Nanobody variants against a stress-response A/B barrel protein

The target, a stress-response A/B barrel domain-containing protein, presents a mostly helical site of mixed chemistry. Aspartates and threonines lie beside leucine, valine and proline, so a binder has to cover nonpolar surface without stripping water from polar groups and leaving them unpaired.

Target sequence: MKPIITLFTALLFASCGEEPRKEKTEKQNKTVEENTETEAPKLRHVVLFKFKESSSTEDINLVEEAFNALPSKIDVIKGYEWGMNNSPESLNKDLTHCFLLTFDNEDDRDTYLTHPDHVAFGDIAGPHIADVLVVDYWAK

Starting nanobody: EVQLVESGGGLVQPGRSLTLSCAASGFTITDFGMGWYRQAPGKQRELVAAIRGRKTNYADSVKGRFTISRDNAKNSIYLQMNSLRPEDTALYYCAALGPLGQGDYWGQGTQVTVSS

Co-folded model of the target and the binder:
Amino acid sequence: MKPIITLFTALLFASCGEEPRKEKTEKQNKTVEENTETEAPKLRHVVLFKFKESSSTEDINLVEEAFNALPSKIDVIKGYEWGMNNSPESLNKDLTHCFLLTFDNEDDRDTYLTHPDHVAFGDIAGPHIADVLVVDYWAK
Amino acid sequence: EVQLVESGGGLVQPGRSLTLSCAASGFTITDFGMGWYRQAPGKQRELVAAIRGRKTNYADSVKGRFTISRDNAKNSIYLQMNSLRPEDTALYYCAALGPLGQGDYWGQGTQVTVSS
């Protein structure tokens, strides 16, 4: 029996001690994760493509399909969407395709960037791409 | 004047080990993802291992047998290949990975032949 049972009881009453932090952390993490999930910053990875004039519709479809397949192969991708760039004002720089990926953190982005399926995608897409713009940011 | 120079290939018996080296010049390897690819005769080139920052990744066919590592002071990457099999026979390339994850800069390759 430890001689500091009184200290343990006081710590449980006043706040979390070192051991209540596991149970408090799990309960608090579950509740905080729900609130934090709605407010927690996420890392966005935005990729825009301009295709070569020589790229056929079939080539472009192949790249779209290969990109769309990545979320099922790479589990660190926590969000994924894409679409055609329809921005007005002639400010689109001829970048026609936009792909938005979401990661929990930079380590997960590095896991994505080194993933064999991501590298295989790059080998599929590269021959057809004239230009690429990548924007990475923490969502505010 | 980017260069990647592979070395360490050779003929080895099944079950043995080899270490490949890739020395980079003209750029700093820590600014890029780096990878090892291989191409067997009549096959497409495939990524074997990649490293970026603290993260490494491997093709399923080599997990647990191959290890990629980096020495920043020597501006070099390595591939430790253990428990080699005949199907590991290929020309092995070092590559710097581009923005899409594709190989942008390549070495000339080093041959690994696994045969009894």

All structures and effects on binding here come from a computer model, not from experiment. Residues are numbered sequentially along each chain, without an antibody numbering scheme.

In the starting design, the binder's CDR2 loop lies along target Asp107 to Pro116. Framework Tyr37 and Leu47 meet target Val119, and CDR3 reaches a nonpolar patch around target Phe49. Each step mutates the binder and is compared with the working design, the best variant so far.

Step 1. Arg52→Tyr/Lys55→Ala replaces two CDR2 cations: the arginine rests on target Leu113, and the lysine on target Asp107 and Asp110. The pair is predicted to be neutral, and the start remains the working design. Tyr52 keeps Leu113 and adds Asp110, while Ala55 sits against Asp110 and target Thr111. The two effects may be small, or may cancel.

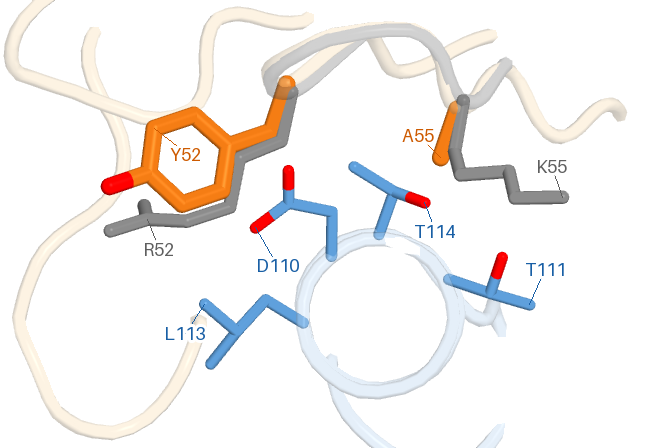
Arg52→Tyr/Lys55→Ala near target Asp110, Thr111 and Leu113, with the old binder laid onto the new pose, old side chains gray, new ones orange and target residues blue. The close-ups each come from a single predicted structure, whose polar contacts are dashed; some don't hold up in repeat predictions, and the text doesn't count them.

Step 2. Arg52→Asn/Leu100→Met changes the neighbor of target Leu113 along with the CDR3 leucine, which nestles among target Phe49, Ala125, Ile129 and Val132 and makes a backbone hydrogen bond to target His118. The variant ranks worse. The model cannot place it reliably, so there are no new contacts to interpret, and either mutation could be responsible.

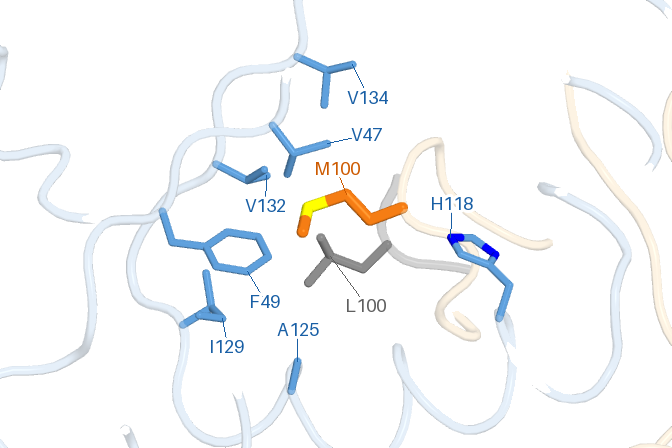
Leu100→Met, laid onto the earlier pose, with target Phe49, Ala125, Ile129 and Val132.

Step 3. Ala50→Ser/Leu100→Phe adds a hydroxyl where alanine meets target Thr114, and puts a ring where leucine meets the nonpolar patch. Predicted binding is weaker. No dependable structure emerges; the ring may fit the patch poorly, or the hydroxyl may be costly to bury.

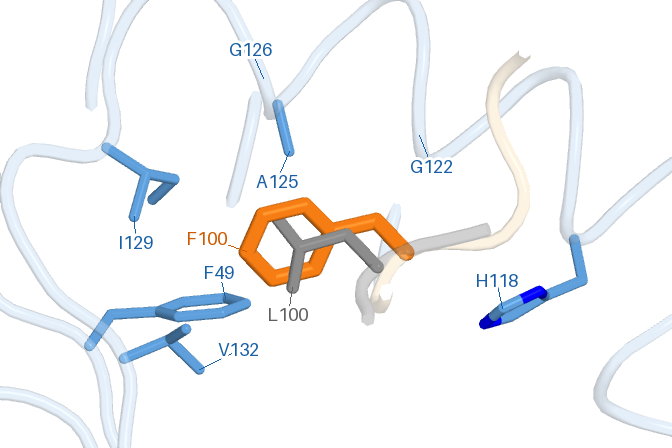
Leu100→Phe with target Phe49, His118, Ile129 and Val132.

Step 4. Leu97→Trp/Gly101→Met enlarges two CDR3 residues that only graze the target, the leucine at Val119 and the glycine at His118, Val119 and Gly122. By the model, this variant is less likely to bind. Its placement is uncertain, so crowding by the added bulk is only a guess.

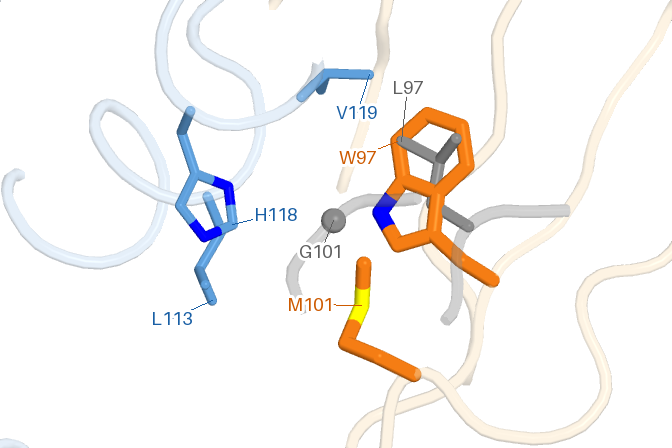
Leu97→Trp/Gly101→Met, laid onto the earlier pose, with target Leu113, His118 and Val119.

Step 5. Arg52→Phe/Gly101→Arg removes the arginine beside target Leu113 and introduces one where glycine skims target His118, Val119 and Gly122. The modelled interaction gets weaker. Without a trustworthy structure, contacts cannot explain the loss or assign it to one mutation.

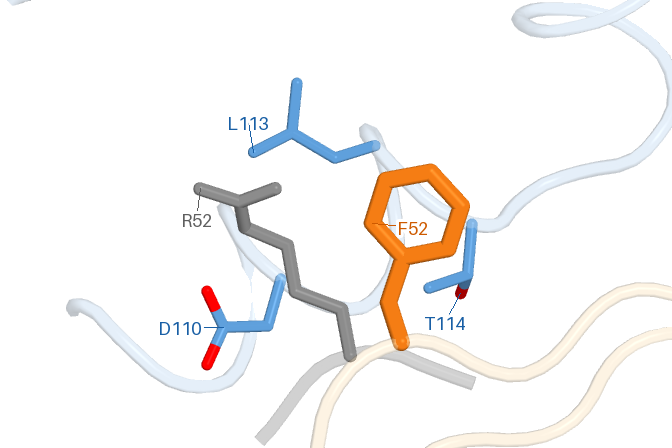
Arg52→Phe with target Asp110, Leu113 and Thr114.

Step 6. Leu100→His changes only the residue lying against target Phe49, Ala125, Ile129 and Val132. It is predicted to be deleterious. The model settles on no clear binding mode, but a polar imidazole is plausibly a poor match for these hydrocarbon side chains. The methionine and phenylalanine variants suggest that leucine's shape matters too, though each carries a second mutation.

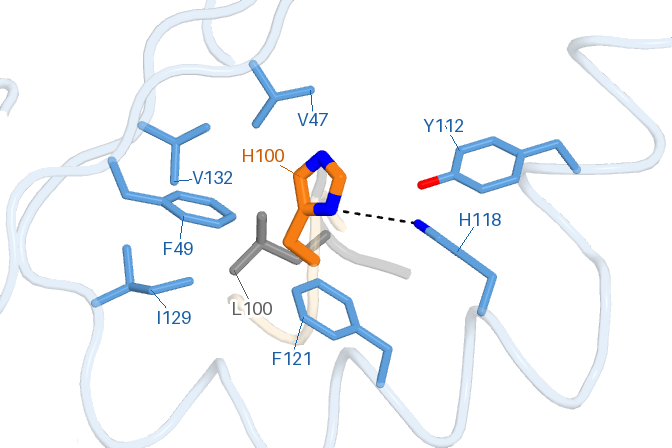
Leu100→His with target Phe49, Phe121, Ile129 and Val132.

Step 7. Ala50→Gly/Ile51→Phe removes the methyl that touches target Thr114 and enlarges a neighbor that hardly reaches the same threonine. The pair ranks worse. The bound geometry is unresolved; lost packing or a disturbed CDR2 conformation could each contribute.

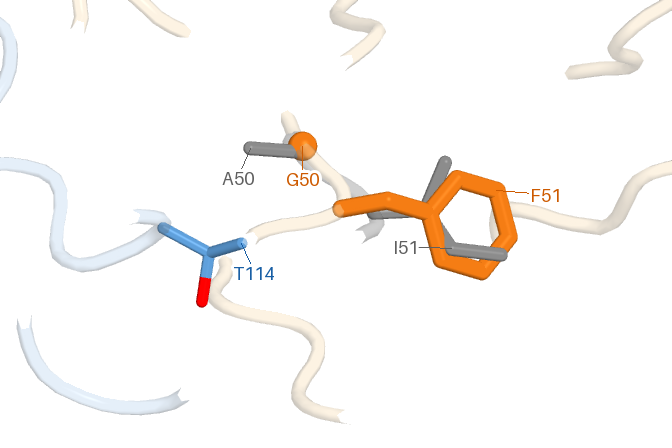
Ala50→Gly/Ile51→Phe, laid onto the earlier pose, with target Thr114.

Step 8. Gly33→Val/Arg52→Tyr alters a CDR1 glycine with no steady target contact, together with the arginine on target Leu113. Predicted binding is stronger, and this becomes the working design. Val33 and Tyr52 both lean on Leu113, and the tyrosine also meets target Asp110. The binder shifts, bringing its Leu97 against target Val119 and taking its Gln102 off target Gly122. Fuller burial of Leu113 is a likely source of the gain.

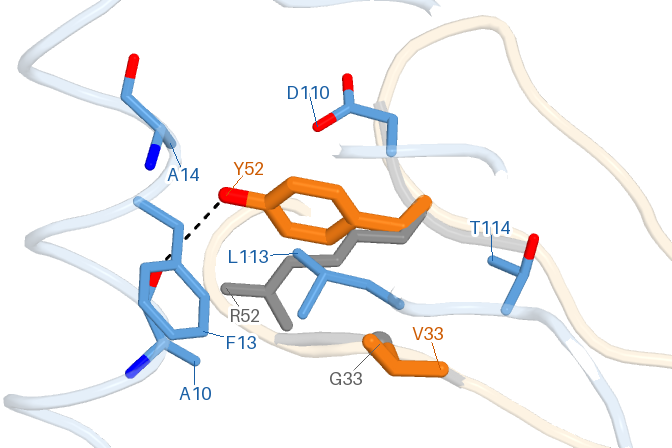
Gly33→Val/Arg52→Tyr with target Asp110, Leu113 and Thr114, the old binder laid onto the new pose.

Step 9. Lys55→Ala shortens a side chain that now runs along target Asp107, Asp110 and Thr111. The modelled interaction gets stronger, and the mutation is carried forward. Ala55 retains Asp110 and Thr111, while a shift in pose draws binder Leu100 off target Val132. A methyl may supply enough packing without the cost of immobilizing a long chain. This design differs from the neutral variant of step 1 only by Val33, which supports a contribution from that valine.

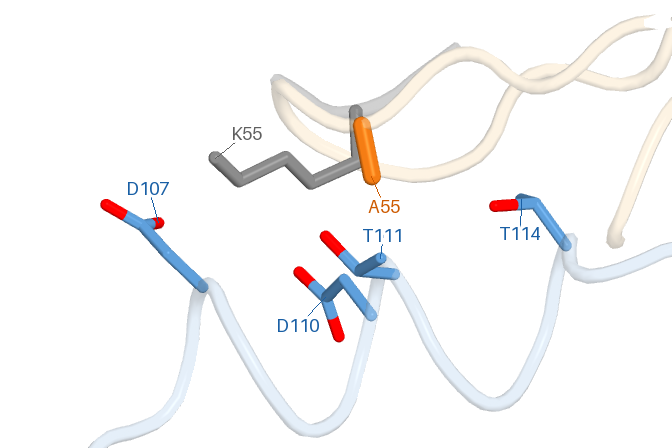
Lys55→Ala with target Asp107, Asp110 and Thr111.

Step 10. Leu97→Tyr puts a phenol in place of the leucine resting on target Val119. The variant ranks far worse. Tyr97 still reaches Val119, and the binder moves so that its Gln102 regains target Gly122. These contacts do not explain so large a drop, though the ring may force a less favorable seating.

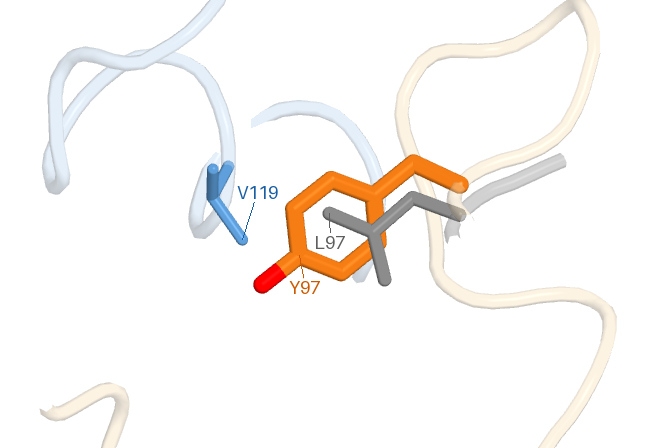
Leu97→Tyr with target Val119.

Step 11. Asn57→Asp changes a CDR2 amide that hydrogen-bonds to the target's Thr111 backbone and to its Thr114, while lying against Thr114, His115 and Pro116. Predicted binding is much weaker. Asp57 preserves the packing but loses both hydrogen bonds, although binder Leu100 recovers target Val132 in the shifted pose. Aspartate has nearly the same shape but no side-chain donor, so it probably leaves polar groups unpaired and partly buries a charge.

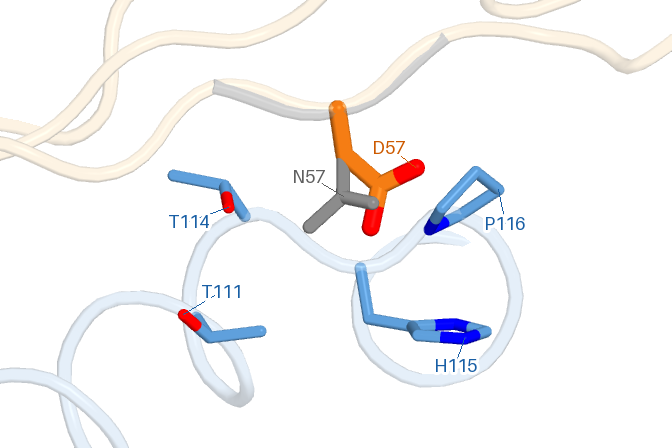
Asn57→Asp with target Thr111, Thr114, His115 and Pro116, the old binder laid onto the new pose.

Step 12. Ala55→Arg/Gln102→Ser lengthens the residue on target Asp110 and Thr111 and shortens the one now on target Gly126. The combination is predicted to be deleterious. In a shifted pose, Arg55 forms a salt bridge with target Asp107 and hydrogen bonds to that residue's backbone and to Thr111, while Ser102 scarcely reaches the target. Ordering and desolvating the arginine may cost more than these bonds return, or the loss of the glutamine may dominate.

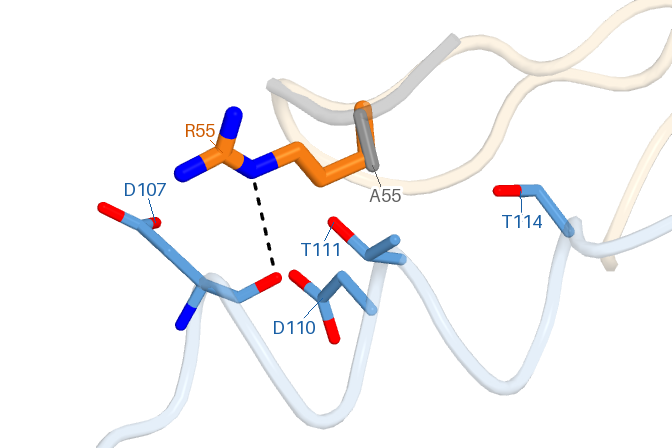
Ala55→Arg with target Asp107, Asp110 and Thr111.

Step 13. Gly101→Leu adds a nonpolar side chain where glycine brushes target Gly122 and Asp123. The modelled interaction weakens. Leu101 engages them no more closely, and binder Leu100 loses target Ile129 as the pose changes. The leucine appears to disturb its neighbor while offering nothing to the nearby carboxylate.

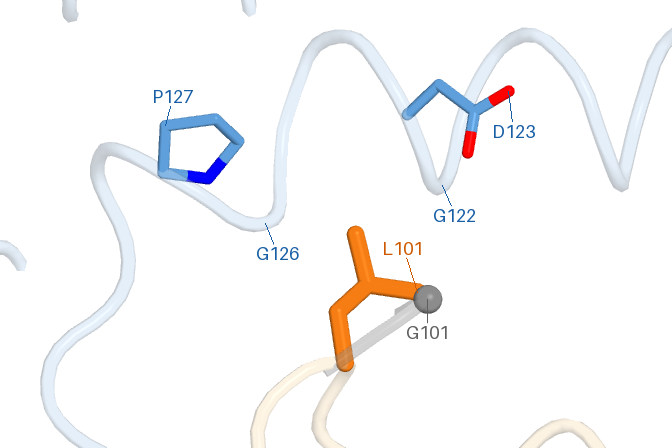
Gly101→Leu with target Gly122, Asp123, Gly126 and Pro127.

Step 14. Ala50→Asp/Ile51→Leu changes the alanine seated on target Thr114 and the isoleucine at its fringe. The model finds binding less likely. Asp50 hydrogen-bonds to Thr114, and binder Arg54 gains a backbone hydrogen bond to target Asp110. However, binder Asn57 loses its bond to the target Thr111 backbone and its packing against Thr114, and binder Leu47 leaves target Val119. The new bonds seem not to repay this rearrangement.

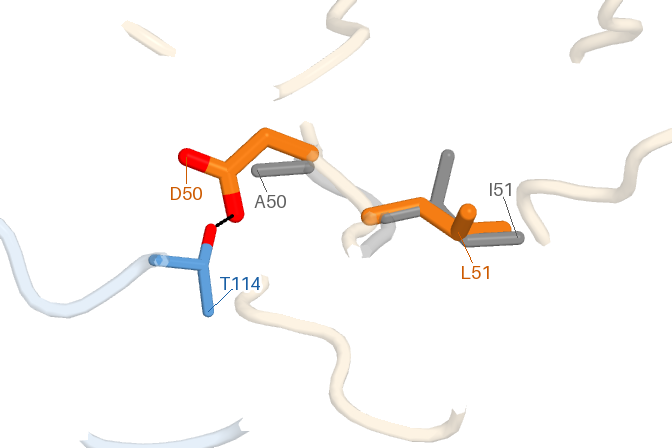
Ala50→Asp/Ile51→Leu with target Thr114, the old binder laid onto the new pose.

Step 15. Asn57→His substitutes a ring for the amide bonded to target Thr111 and Thr114. It is predicted to be strongly deleterious. His57 touches Thr114 and target Pro116 in a shifted pose but makes neither hydrogen bond. Histidine can be a donor, so this result and step 11 together suggest that the site needs the amide's geometry as well as its chemistry.

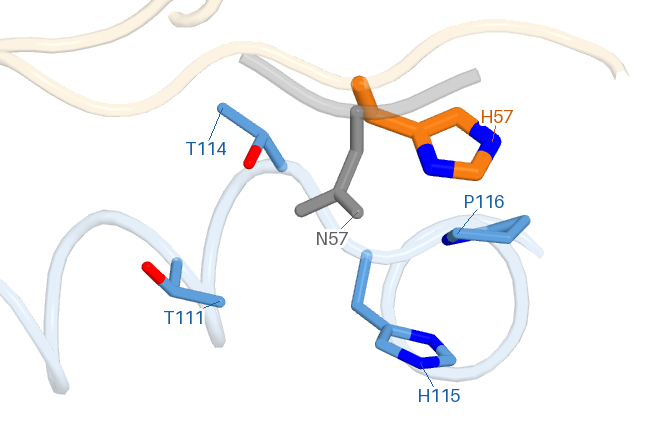
Asn57→His with target Thr111, Thr114, His115 and Pro116.

Step 16. Arg54→Tyr replaces the CDR2 residue that forms a salt bridge with target Asp107. By the model, the variant is far less likely to bind. The pose changes, and Tyr54 makes only glancing contact with target Asp110. Losing the charge pair, with no packing in return, probably accounts for the drop.

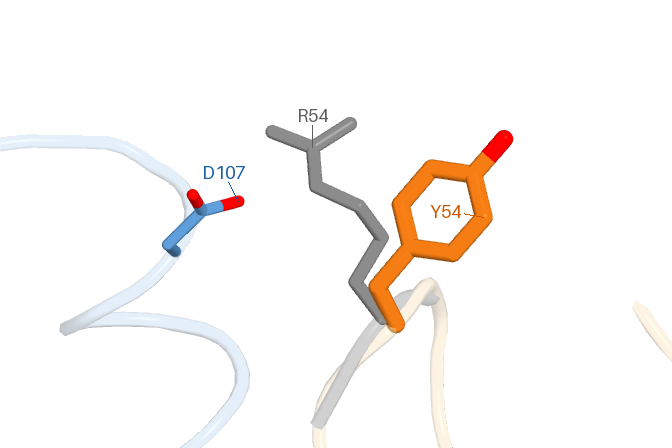
Arg54→Tyr with target Asp107.

Step 17. Leu97→Trp, this time alone, enlarges the side chain against target Val119. The modelled interaction gets much weaker. Trp97 keeps that contact, but the binder is displaced. As with tyrosine, the contacts leave the loss unexplained; both results fit a space that suits leucine better than a broad ring.

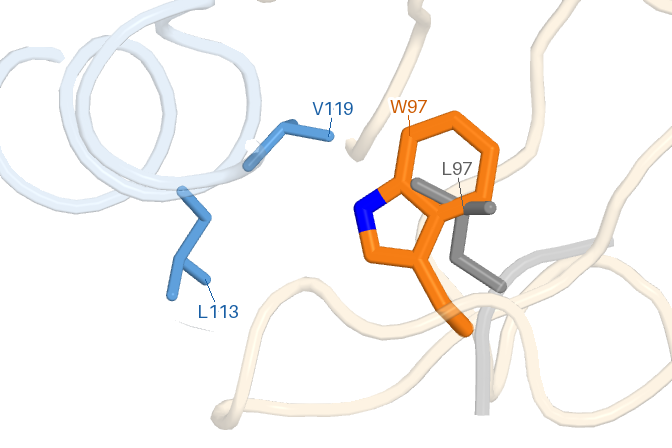
Leu97→Trp with target Leu113 and Val119.

Step 18. Ile51→Thr/Gly101→Arg changes two marginal contacts, the isoleucine near target Thr114 and the glycine near target Gly122 and Asp123. The pair ranks better and joins the working design. Thr51 remains peripheral, while Arg101 stretches across target Val119, Gly122 and Asp123 and forms a salt bridge with the aspartate. The pose adjusts, returning binder Leu100 to target Val132. The charge pair, which leucine cannot offer, is a plausible reason, but neither mutation is tested alone, and Arg101 also appears in the lower-ranked variant of step 5.

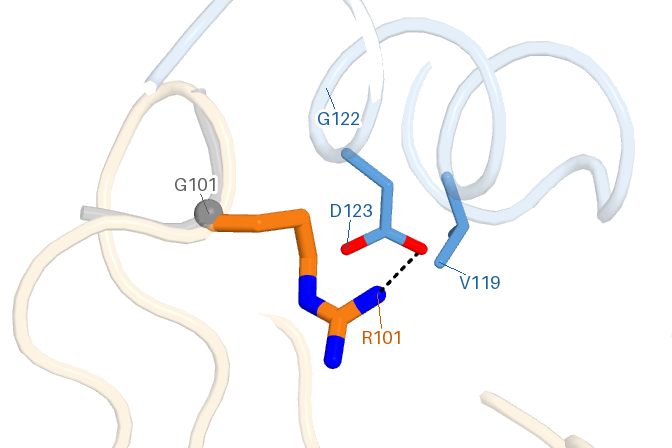
Gly101→Arg with target Val119, Gly122 and Asp123.

The best design of the series is that of step 18, carrying Gly33→Val/Ile51→Thr/Arg52→Tyr/Lys55→Ala/Gly101→Arg. It ranks far better than the start, and its interface is modelled with confidence.

Final nanobody: EVQLVESGGGLVQPGRSLTLSCAASGFTITDFVMGWYRQAPGKQRELVAATYGRATNYADSVKGRFTISRDNAKNSIYLQMNSLRPEDTALYYCAALGPLRQGDYWGQGTQVTVSS

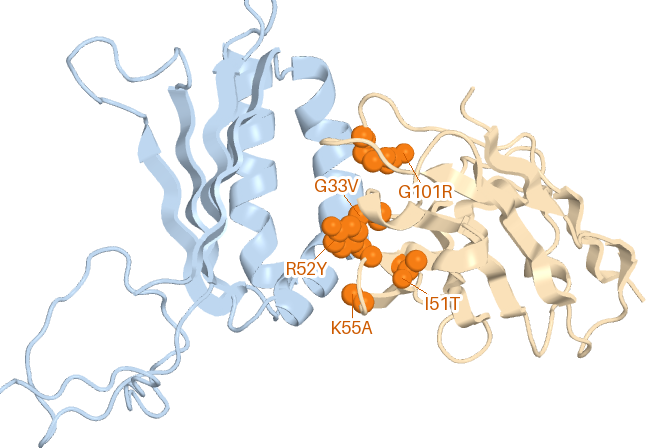
The whole final complex, with the target pale blue, the binder pale orange and side chains that differ from the start as orange spheres.

Against this target, the predictions favor a few well-matched polar contacts within compact nonpolar packing. In CDR2, the clearest preferences are Arg54, paired with target Asp107, and Asn57, whose amide bonds to target Thr111 and Thr114. Around them, the model favors small side chains at binder positions 50 and 55, with Val33 and Tyr52 covering target Leu113. Framework Leu47 lies on target Pro116 and Val119, though it is never varied. In CDR3, the preferred arrangement has Leu97 on target Val119, Leu100 among target Phe49, Ile129 and Val132, Gln102 on target Gly126 and, in combination with binder Thr51, Arg101 reaching target Asp123.

The predictions argue against aromatic bulk at binder position 97, histidine at 100, leucine at 101, and giving up the Asn57 hydrogen bonds or the Arg54 salt bridge. Extra polar bonds do not by themselves improve predicted binding, particularly when existing contacts are lost along the way.